Biochemist: Our starting design is a 93-residue minibinder against a Pseudomonas protein containing a bacterial CdiA-CT RNase A domain.

The target sequence, possibly just one domain, is: MSTFERVESAEWAVSQTLKASRLRILMYSKTQFIRKSNRLVLDFDAQQEVGWGIYRSAPNTPVTMTRLRAIIEFVEFNHMPRYILTAFPIP

The starting binder is: SEEEFFDALADGIVPDETVGKSDDELKELLKQRVEVALDKMAERYGGEAVAELKKKLYVQLNDESKSVEEIVSAVLDLLIEFLKEEKEKRANQ

Computed backbone of the complex, before any changes:
Amino acid sequence: MSTFERVESAEWAVSQTLKASRLRILMYSKTQFIRKSNRLVLDFDAQQEVGWGIYRSAPNTPVTMTRLRAIIEFVEFNHMPRYILTAFPIP
Amino acid sequence: SEEEFFDALADGIVPDETVGKSDDELKELLKQRVEVALDKMAERYGGEAVAELKKKLYVQLNDESKSVEEIVSAVLDLLIEFLKEEKEKRANQ
Repeated sequence: MSTFERVESAEWAVSQTLKASRLRILMYSKTQFIRKSNRLVLDFDAQQEVGWGIYRSAPNTPVTMTRLRAIIEFVEFNHMPRYILTAFPIP
Repeated sequence: SEEEFFDALADGIVPDETVGKSDDELKELLKQRVEVALDKMAERYGGEAVAELKKKLYVQLNDESKSVEEIVSAVLDLLIEFLKEEKEKRANQ
């Protein structure tokens, strides 16, 4: 379980993640018709606090997190290509 | 399968991340990776089949007016078009 500390931190961290992987995102968007998976997982270390989380093994001890995972899901809706972006801090 | 082959080619051409690399470094890396991809395509489809594609790819890779994103987009478009043409040839045999 994890959450971003602030909305501004989340927006910045996600923006940095997408920027770092912009060529892979471009590739995945153009090659969707041949891929078995419609999900692109991007892990990024912002190298500063972006949020916190709790391990199952120590649920009462919050852990500060500097890394995040962004998941881009490429879908078709009403015959139009679209994507869904989900992001959250990770250890 | 042919889809798995193309998927692997695309993954081999496009760098996983761009942090810490200049546009020139990325362009040089793309040239090297496209050369590897062309060798694999020639092995699978024959050197004659890929000769025209190779010329088109080098035009894009050597276009100094293009950003790295524009080059990647153009390279992928050429590969996708080649794949579509090969599928049509095989469907007509």

How does it sit?

Structural biologist: Every structure and binding outcome here is computed rather than measured. On binder helix 1, Phe6 rests against the target's Thr31 and Ile34, while Asp7 and Asp11 form salt bridges with target Arg35. In the following loop, Val14 meets target Leu23 and Met27, and Val19 meets target Ala20. Binder helix 4 lays Val68, Val72 and Leu76 along the target's Leu23, Leu26 and Met27, flanked by salt bridges to its Arg22 and Lys30.

Biochemist: Taking that as the working design, does Val68Trp+Leu76Asp gain or lose affinity?

Structural biologist: It loses a great deal of predicted affinity. Val68 touches target Leu23, and Leu76 lies against target Met27 and Lys30, but the mutant cannot be placed reliably. A bulky ring may crowd the first site, and burying a charge beside methionine is probably costly.

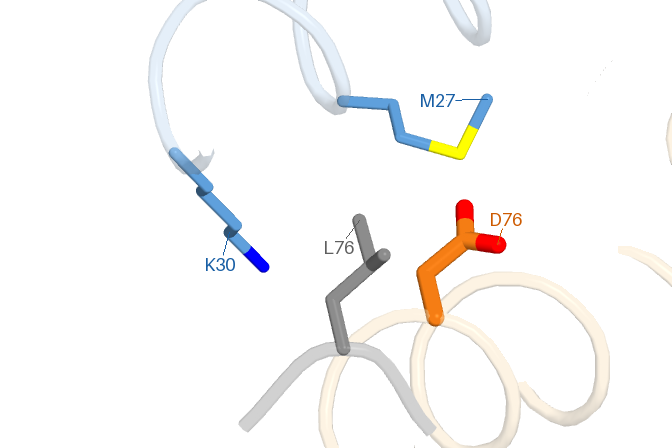
Leu76Asp beside target Met27 and Lys30, with the old side chain gray, the new one orange and target residues blue. Dashes in these pictures mark polar contacts in a single prediction; the description keeps to bonds found in a majority of the models.

Biochemist: Does Phe6His+Asp11Glu hold onto the target as well as before?

Structural biologist: Yes, and even better in the prediction, so it becomes the working design. His6 gives up target Thr31 but stays against Ile34 and hydrogen-bonds to its backbone. Glu11 keeps the bridge to target Arg35 and, presumably through its extra reach, also bridges to Arg24, contacts Met27 and hydrogen-bonds to Tyr28. Either edit could drive the gain.

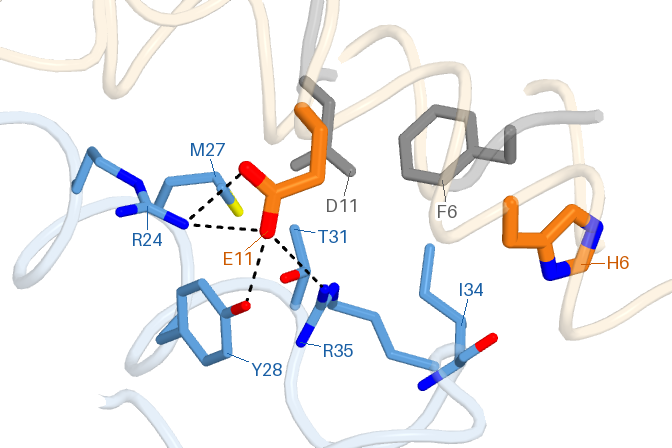
Phe6His+Asp11Glu with target Arg24, Tyr28, Ile34 and Arg35.

Biochemist: True or false: Val14Thr+Val19Phe makes it a weaker binder.

Structural biologist: False, it is predicted to bind more strongly, and both edits carry forward. Val14 sits against target Leu23, Arg24 and Met27, whereas Thr14 only grazes target Ala20 and Arg24. Phe19 keeps valine's contact with target Ala20 and reaches Phe44 on a target strand, plausibly a favorable aromatic pairing. The binder also shifts, leaving its Glu11 just brushing target Arg24.

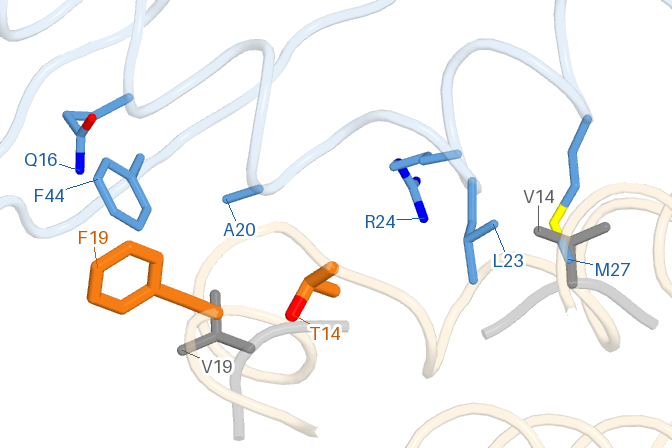
Val14Thr+Val19Phe with target Ala20, Leu23, Arg24, Met27 and Phe44.

Biochemist: Predict the consequence of Glu3Tyr+Glu11Ile for target engagement.

Structural biologist: Probably much weaker engagement, with no dependable pose predicted. Glu3 has a salt bridge to target Arg35 and a hydrogen bond to the backbone of target Lys36. Although Glu11 makes little contact, removing both acids may reduce attraction to this positively charged surface.

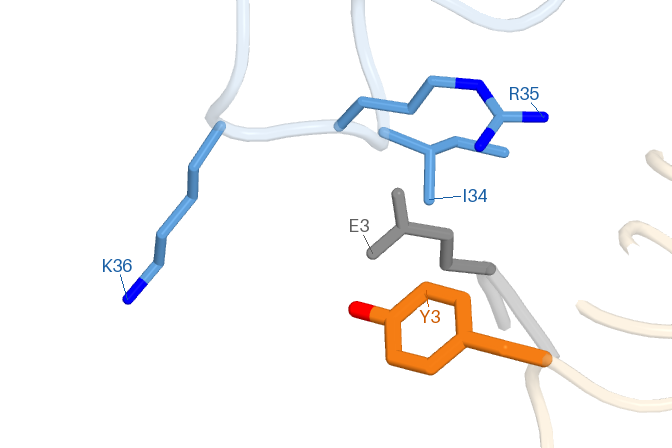
Glu3Tyr near target Ile34, Arg35 and Lys36.

Biochemist: Does Thr18Ile+Leu76Met gain or lose affinity against the working design?

Structural biologist: Predicted affinity falls sharply. Thr18 hydrogen-bonds to the backbone of target Ala20, and Leu76 fits against target Met27 and Lys30. Isoleucine has no hydroxyl and methionine is more flexible than leucine, but without a trustworthy pose for the mutant, those are only possible reasons.

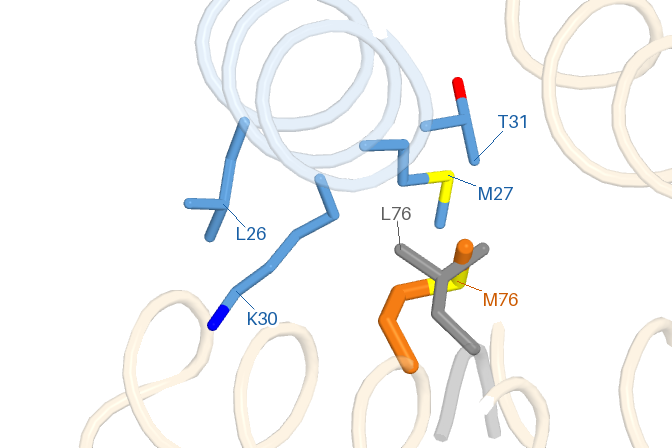
Leu76Met among target Leu26, Met27, Lys30 and Thr31.

Biochemist: Does His6Phe+Phe19Leu hold on as well?

Structural biologist: No, it is predicted to hold less well. Phe6 covers target Thr31 and Ile34 just as His6 now does. Leu19 retains target Phe44 but loses Ala20, and binder Pro15 leaves target Leu42. Leucine may fill that site less completely than phenylalanine.

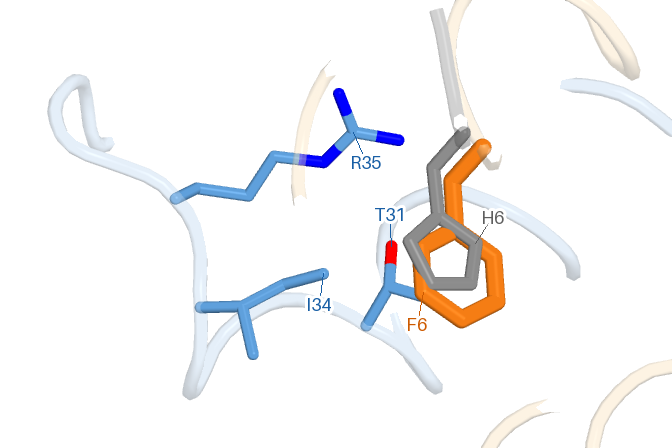
His6Phe beside target Thr31, Ile34 and Arg35.

Biochemist: True or false: Glu2Asp+Leu76Trp weakens binding.

Structural biologist: True, modelled binding is far weaker. Asp2 loses glutamate's faint touch on target Ile34. Trp76 keeps target Met27 and Lys30 and adds Thr31, yet binder Glu3 lets go of target Arg35 and Lys36. The larger ring might disturb how helix 1 sits, so an added contact need not help.

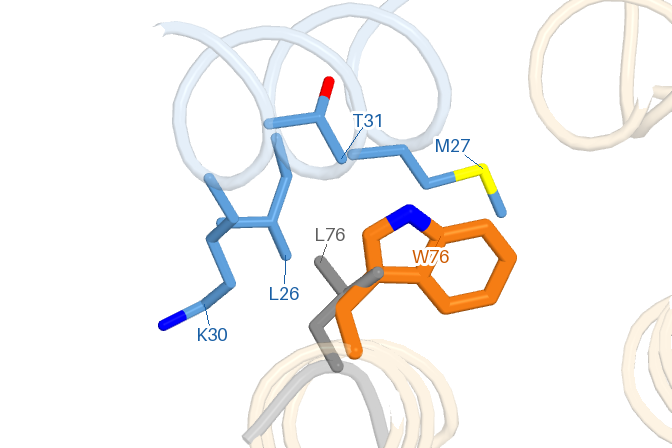
Leu76Trp with target Leu26, Met27, Lys30 and Thr31.

Biochemist: What do you predict for engagement with Thr14Val+Phe19Glu?

Structural biologist: I expect much weaker engagement. Val14 regains target Leu23, Arg24 and Met27 as the binder shifts, while Glu19 keeps target Ala20 but loses Phe44. The contacts resemble the earlier arrangement, and a carboxylate seems a poor substitute for a ring at this nonpolar site.

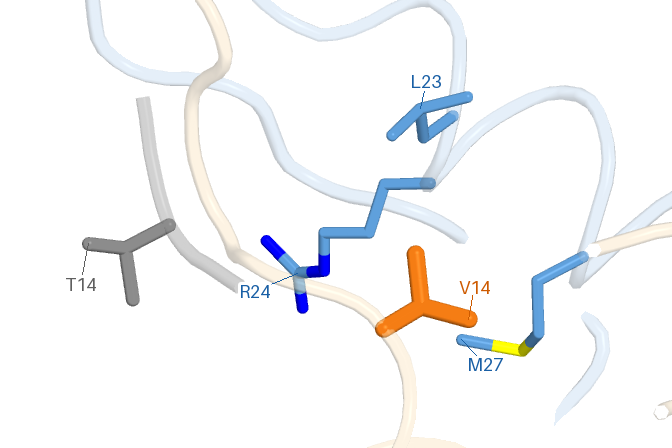
Thr14Val with target Leu23, Arg24 and Met27, the old binder laid onto the new pose.

Biochemist: Is affinity gained or lost with Asp16Glu+Phe19Glu?

Structural biologist: A large loss is predicted, and no convincing placement emerges. Asp16 hydrogen-bonds to the backbone of target Asp45, a geometry that a longer side chain could spoil. Phe19Glu again removes the ring from target Ala20 and Phe44, making it a suspect, though neither mutant isolates it.

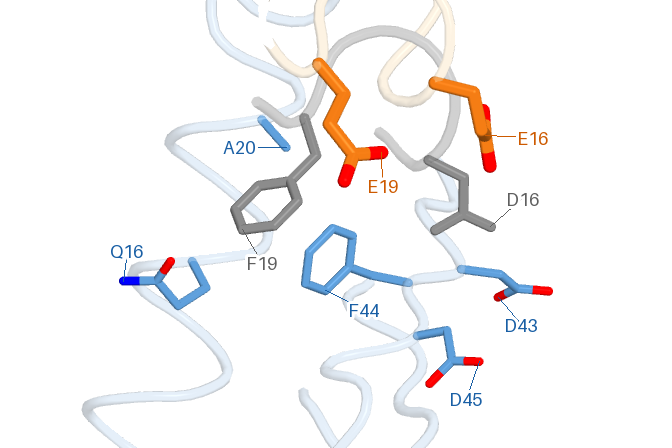
Asp16Glu+Phe19Glu near target Ala20, Phe44 and Asp45.

Biochemist: Does Glu2Asp+Thr14Leu keep its hold on the target?

Structural biologist: No, its computed hold is far weaker. Asp2 makes no lasting contact, while Leu14 replaces threonine's light touch with packing against target Leu23 and Met27. Meanwhile, binder Glu3 loses its bridge to target Arg35, and binder His6 leaves target Thr31. A hydrophobic residue at 14 may favor the earlier set of contacts.

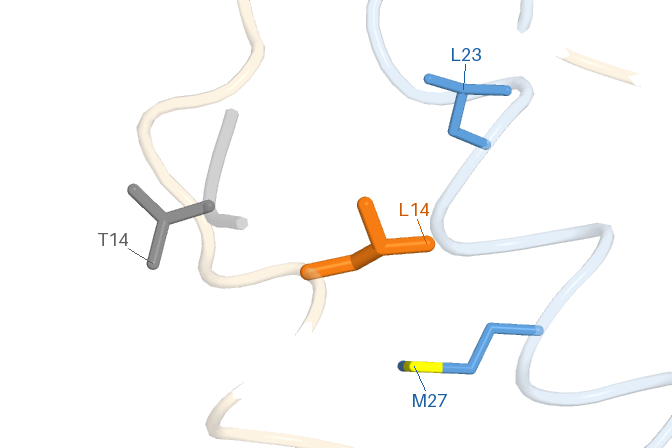
Thr14Leu with target Leu23 and Met27, the old binder laid onto the new pose.

Biochemist: True or false: His6Phe+Thr14Val gives a weaker binder.

Structural biologist: True, it is weaker in the prediction. Phe6 keeps target Thr31 and Ile34, and Val14 settles against target Leu23 and Met27. The binder moves, and its Glu3 loses target Arg35 and Lys36. That again suggests packing at 14 has a cost elsewhere.

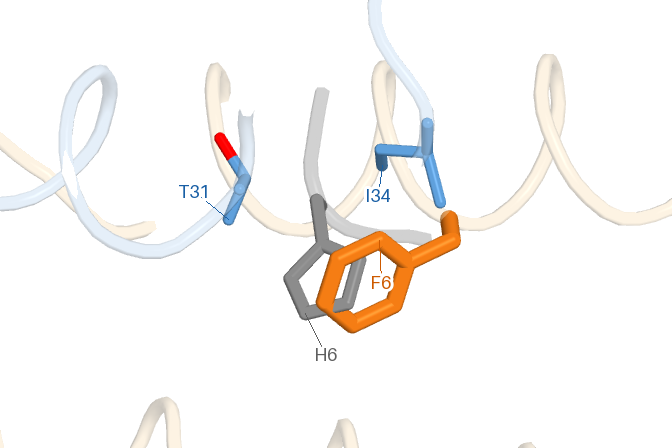
His6Phe with target Thr31 and Ile34, the old binder laid onto the new pose.

Biochemist: Predict what Glu11Tyr+Thr18Tyr does to engagement.

Structural biologist: Predicted engagement is much weaker, with no reliable pose. Glu11 only skims target Arg24, while Thr18 supplies the hydrogen bond to the backbone of target Ala20. Tyrosine has a hydroxyl too, but probably holds it too far out to substitute. Losing the negative charge at 11 may also matter.

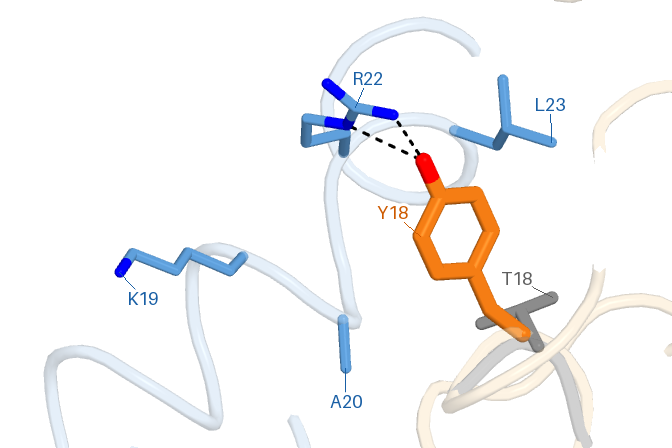
Thr18Tyr near target Lys19, Ala20, Arg22 and Leu23.

Biochemist: Does His6Phe+Ile13Phe gain or lose affinity against the working design?

Structural biologist: Neither gain nor loss is predicted, and the working design stays. Phe6 lies against target Thr31 and Ile34, as histidine does. Phe13 keeps target Met27 and adds Leu23, but lacks isoleucine's backbone hydrogen bond to target Arg24. Unless these edits offset each other, His6Phe looks tolerable, which points toward Phe19Leu and Thr14Val as the costly edits in its earlier pairings.

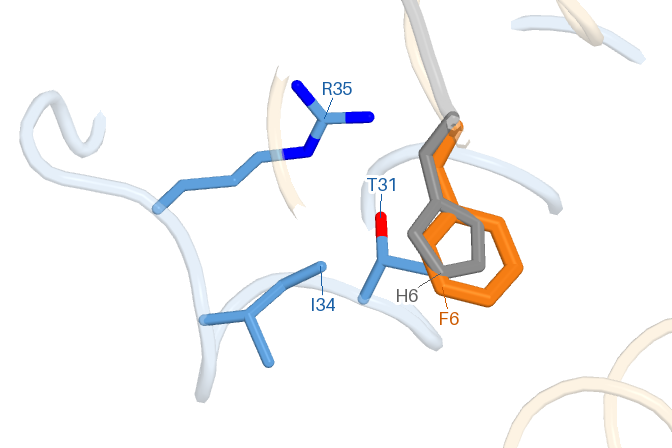
His6Phe with target Thr31, Ile34 and Arg35.

Biochemist: Does Glu2Pro+Phe19Trp hold on as well as before?

Structural biologist: No, it is predicted to hold less well. Pro2, like glutamate, only grazes target Ile34. Trp19 keeps target Ala20 and Phe44 and adds Gln16, so the contacts don't explain the loss.

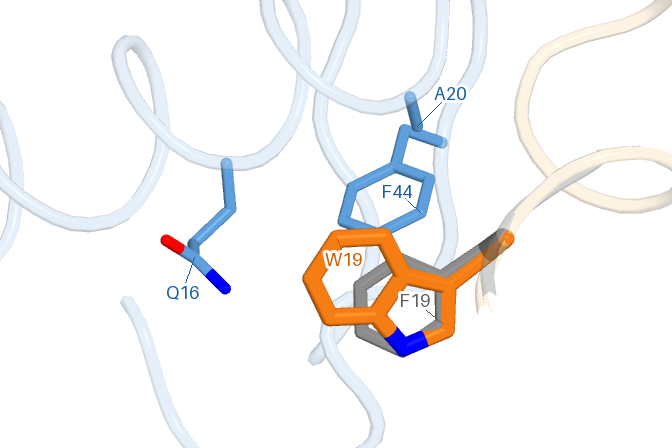
Phe19Trp with target Gln16, Ala20 and Phe44.

Biochemist: True or false: Glu3Val+Ala37Thr weakens binding.

Structural biologist: False, predicted binding strengthens, and this becomes the working design. Val3 trades glutamate's links to target Arg35 and Lys36 for nonpolar contact with target Ile34. Binder position 37, in helix 2, has no steady contact before or after. Covering that isoleucine may explain the gain, though Thr37 could act indirectly.

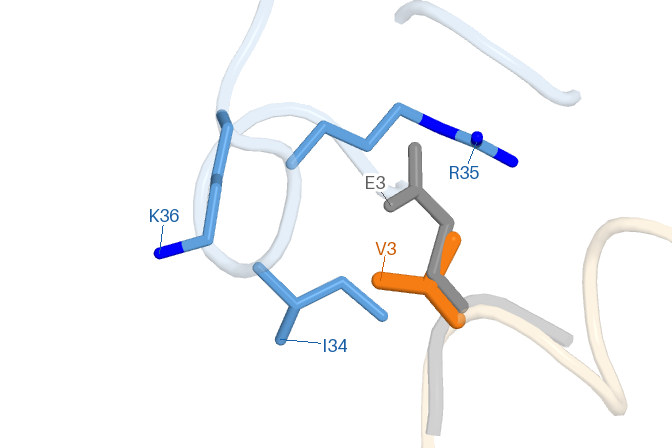
Glu3Val beside target Ile34, Arg35 and Lys36.

Biochemist: Predict the consequence of His6Asp+Glu69Tyr.

Structural biologist: Weaker engagement is expected. Asp6 abandons target Thr31 and Ile34, although binder Phe5 takes up those contacts. Tyr69 lies against target Arg22, Leu23 and Leu26 but cannot reproduce glutamate's salt bridge to that arginine, and binder Asp23 loses its bridge there too. Either change could contribute.

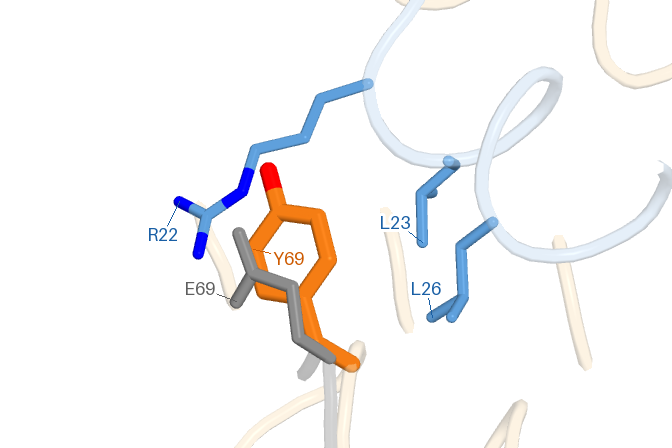
Glu69Tyr with target Arg22, Leu23 and Leu26.

Biochemist: Does Glu69Leu+Ser73Tyr gain or lose affinity?

Structural biologist: Neither, by prediction, so the working design stays. Leu69 rests against target Arg22 and Leu23 without the salt bridge. Tyr73 exchanges serine's hydrogen bond to target Lys30 for packing against target Leu26 and Lys30. The new nonpolar contact may roughly repay the lost polar bonds.

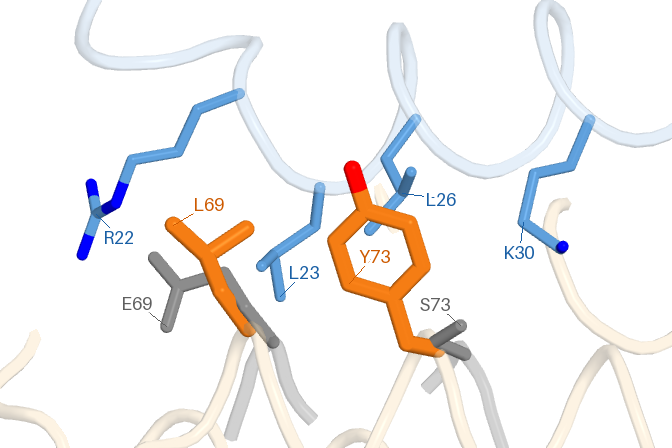
Glu69Leu+Ser73Tyr with target Arg22, Leu23, Leu26 and Lys30.

Biochemist: Does Glu2Phe+Ile13Asp still hold on as well?

Structural biologist: No, its predicted hold is far weaker, and its placement is uncertain. Glu2 now rests on target Ile34, while Ile13 covers target Met27 and makes a backbone hydrogen bond with target Arg24. Aspartate would put charge against that methionine, a plausible penalty, though Phe2 may share the blame.

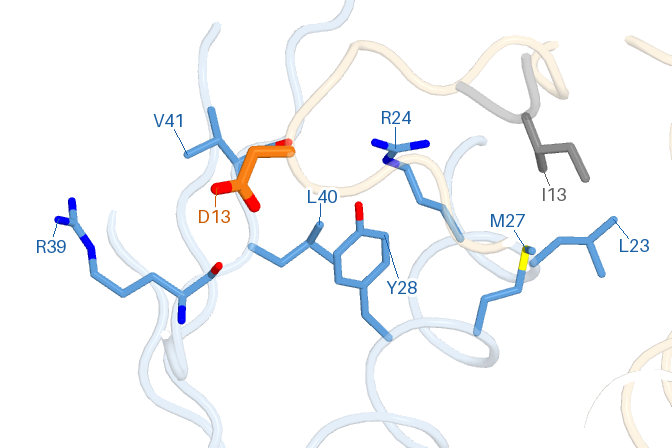
Ile13Asp near target Leu23, Arg24, Met27 and Tyr28, the mutant laid onto the earlier design's pose.

Biochemist: True or false: Val3Glu+Thr14Asp makes it weaker.

Structural biologist: True, much weaker in the model. Glu3 contacts target Arg35 instead of Ile34. Asp14, like threonine, only brushes target Arg24, but binder Ala10 and Ile13 both lose their backbone hydrogen bonds to that arginine. Since earlier working designs tolerate Glu3, I suspect Asp14 disturbs the loop.

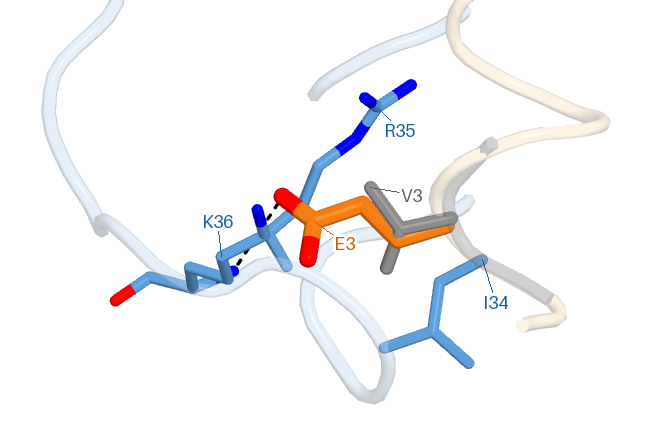
Val3Glu near target Ile34, Arg35 and Lys36.

Biochemist: Which design comes out best overall?

Structural biologist: The one carrying Glu3Val+Phe6His+Asp11Glu+Val14Thr+Val19Phe+Ala37Thr. It is predicted to bind far better than the start, with a confidently modelled interface.

Its sequence is: SEVEFHDALAEGITPDETFGKSDDELKELLKQRVEVTLDKMAERYGGEAVAELKKKLYVQLNDESKSVEEIVSAVLDLLIEFLKEEKEKRANQ

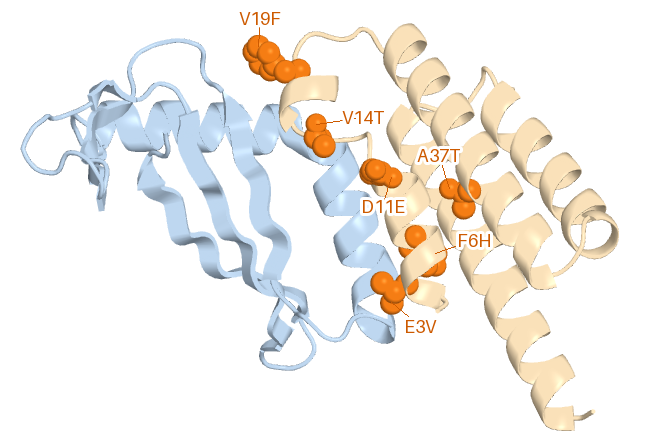
The whole final complex, target pale blue and binder pale orange, with side chains that differ from the start as orange spheres.

Biochemist: So what does this target want from a binder?

Structural biologist: Paired edits leave individual roles uncertain, but the predictions favor three contact regions. On helix 1, they favor valine at 3 and a ring at 6 against target Ile34, with Asp7 facing target Arg35.

In the loop, they favor a hydrophobic residue at 13 over target Met27, a lightly engaged threonine at 14, and phenylalanine at 19 against target Ala20 and Phe44. The short polar Asp16 and Thr18 reach the target's backbone.

On helix 4, they favor the modest hydrophobic side chains of Val68, Val72 and Leu76 along target Leu23, Leu26 and Met27, with Asp77 facing target Lys30. Binder positions 69 and 73 can together trade polar bonds for packing.

They argue against acids at binder positions 6, 13, 14, 19 and 76, hydrophobic replacements at 14 or 18, and tryptophan at 19, 68 or 76.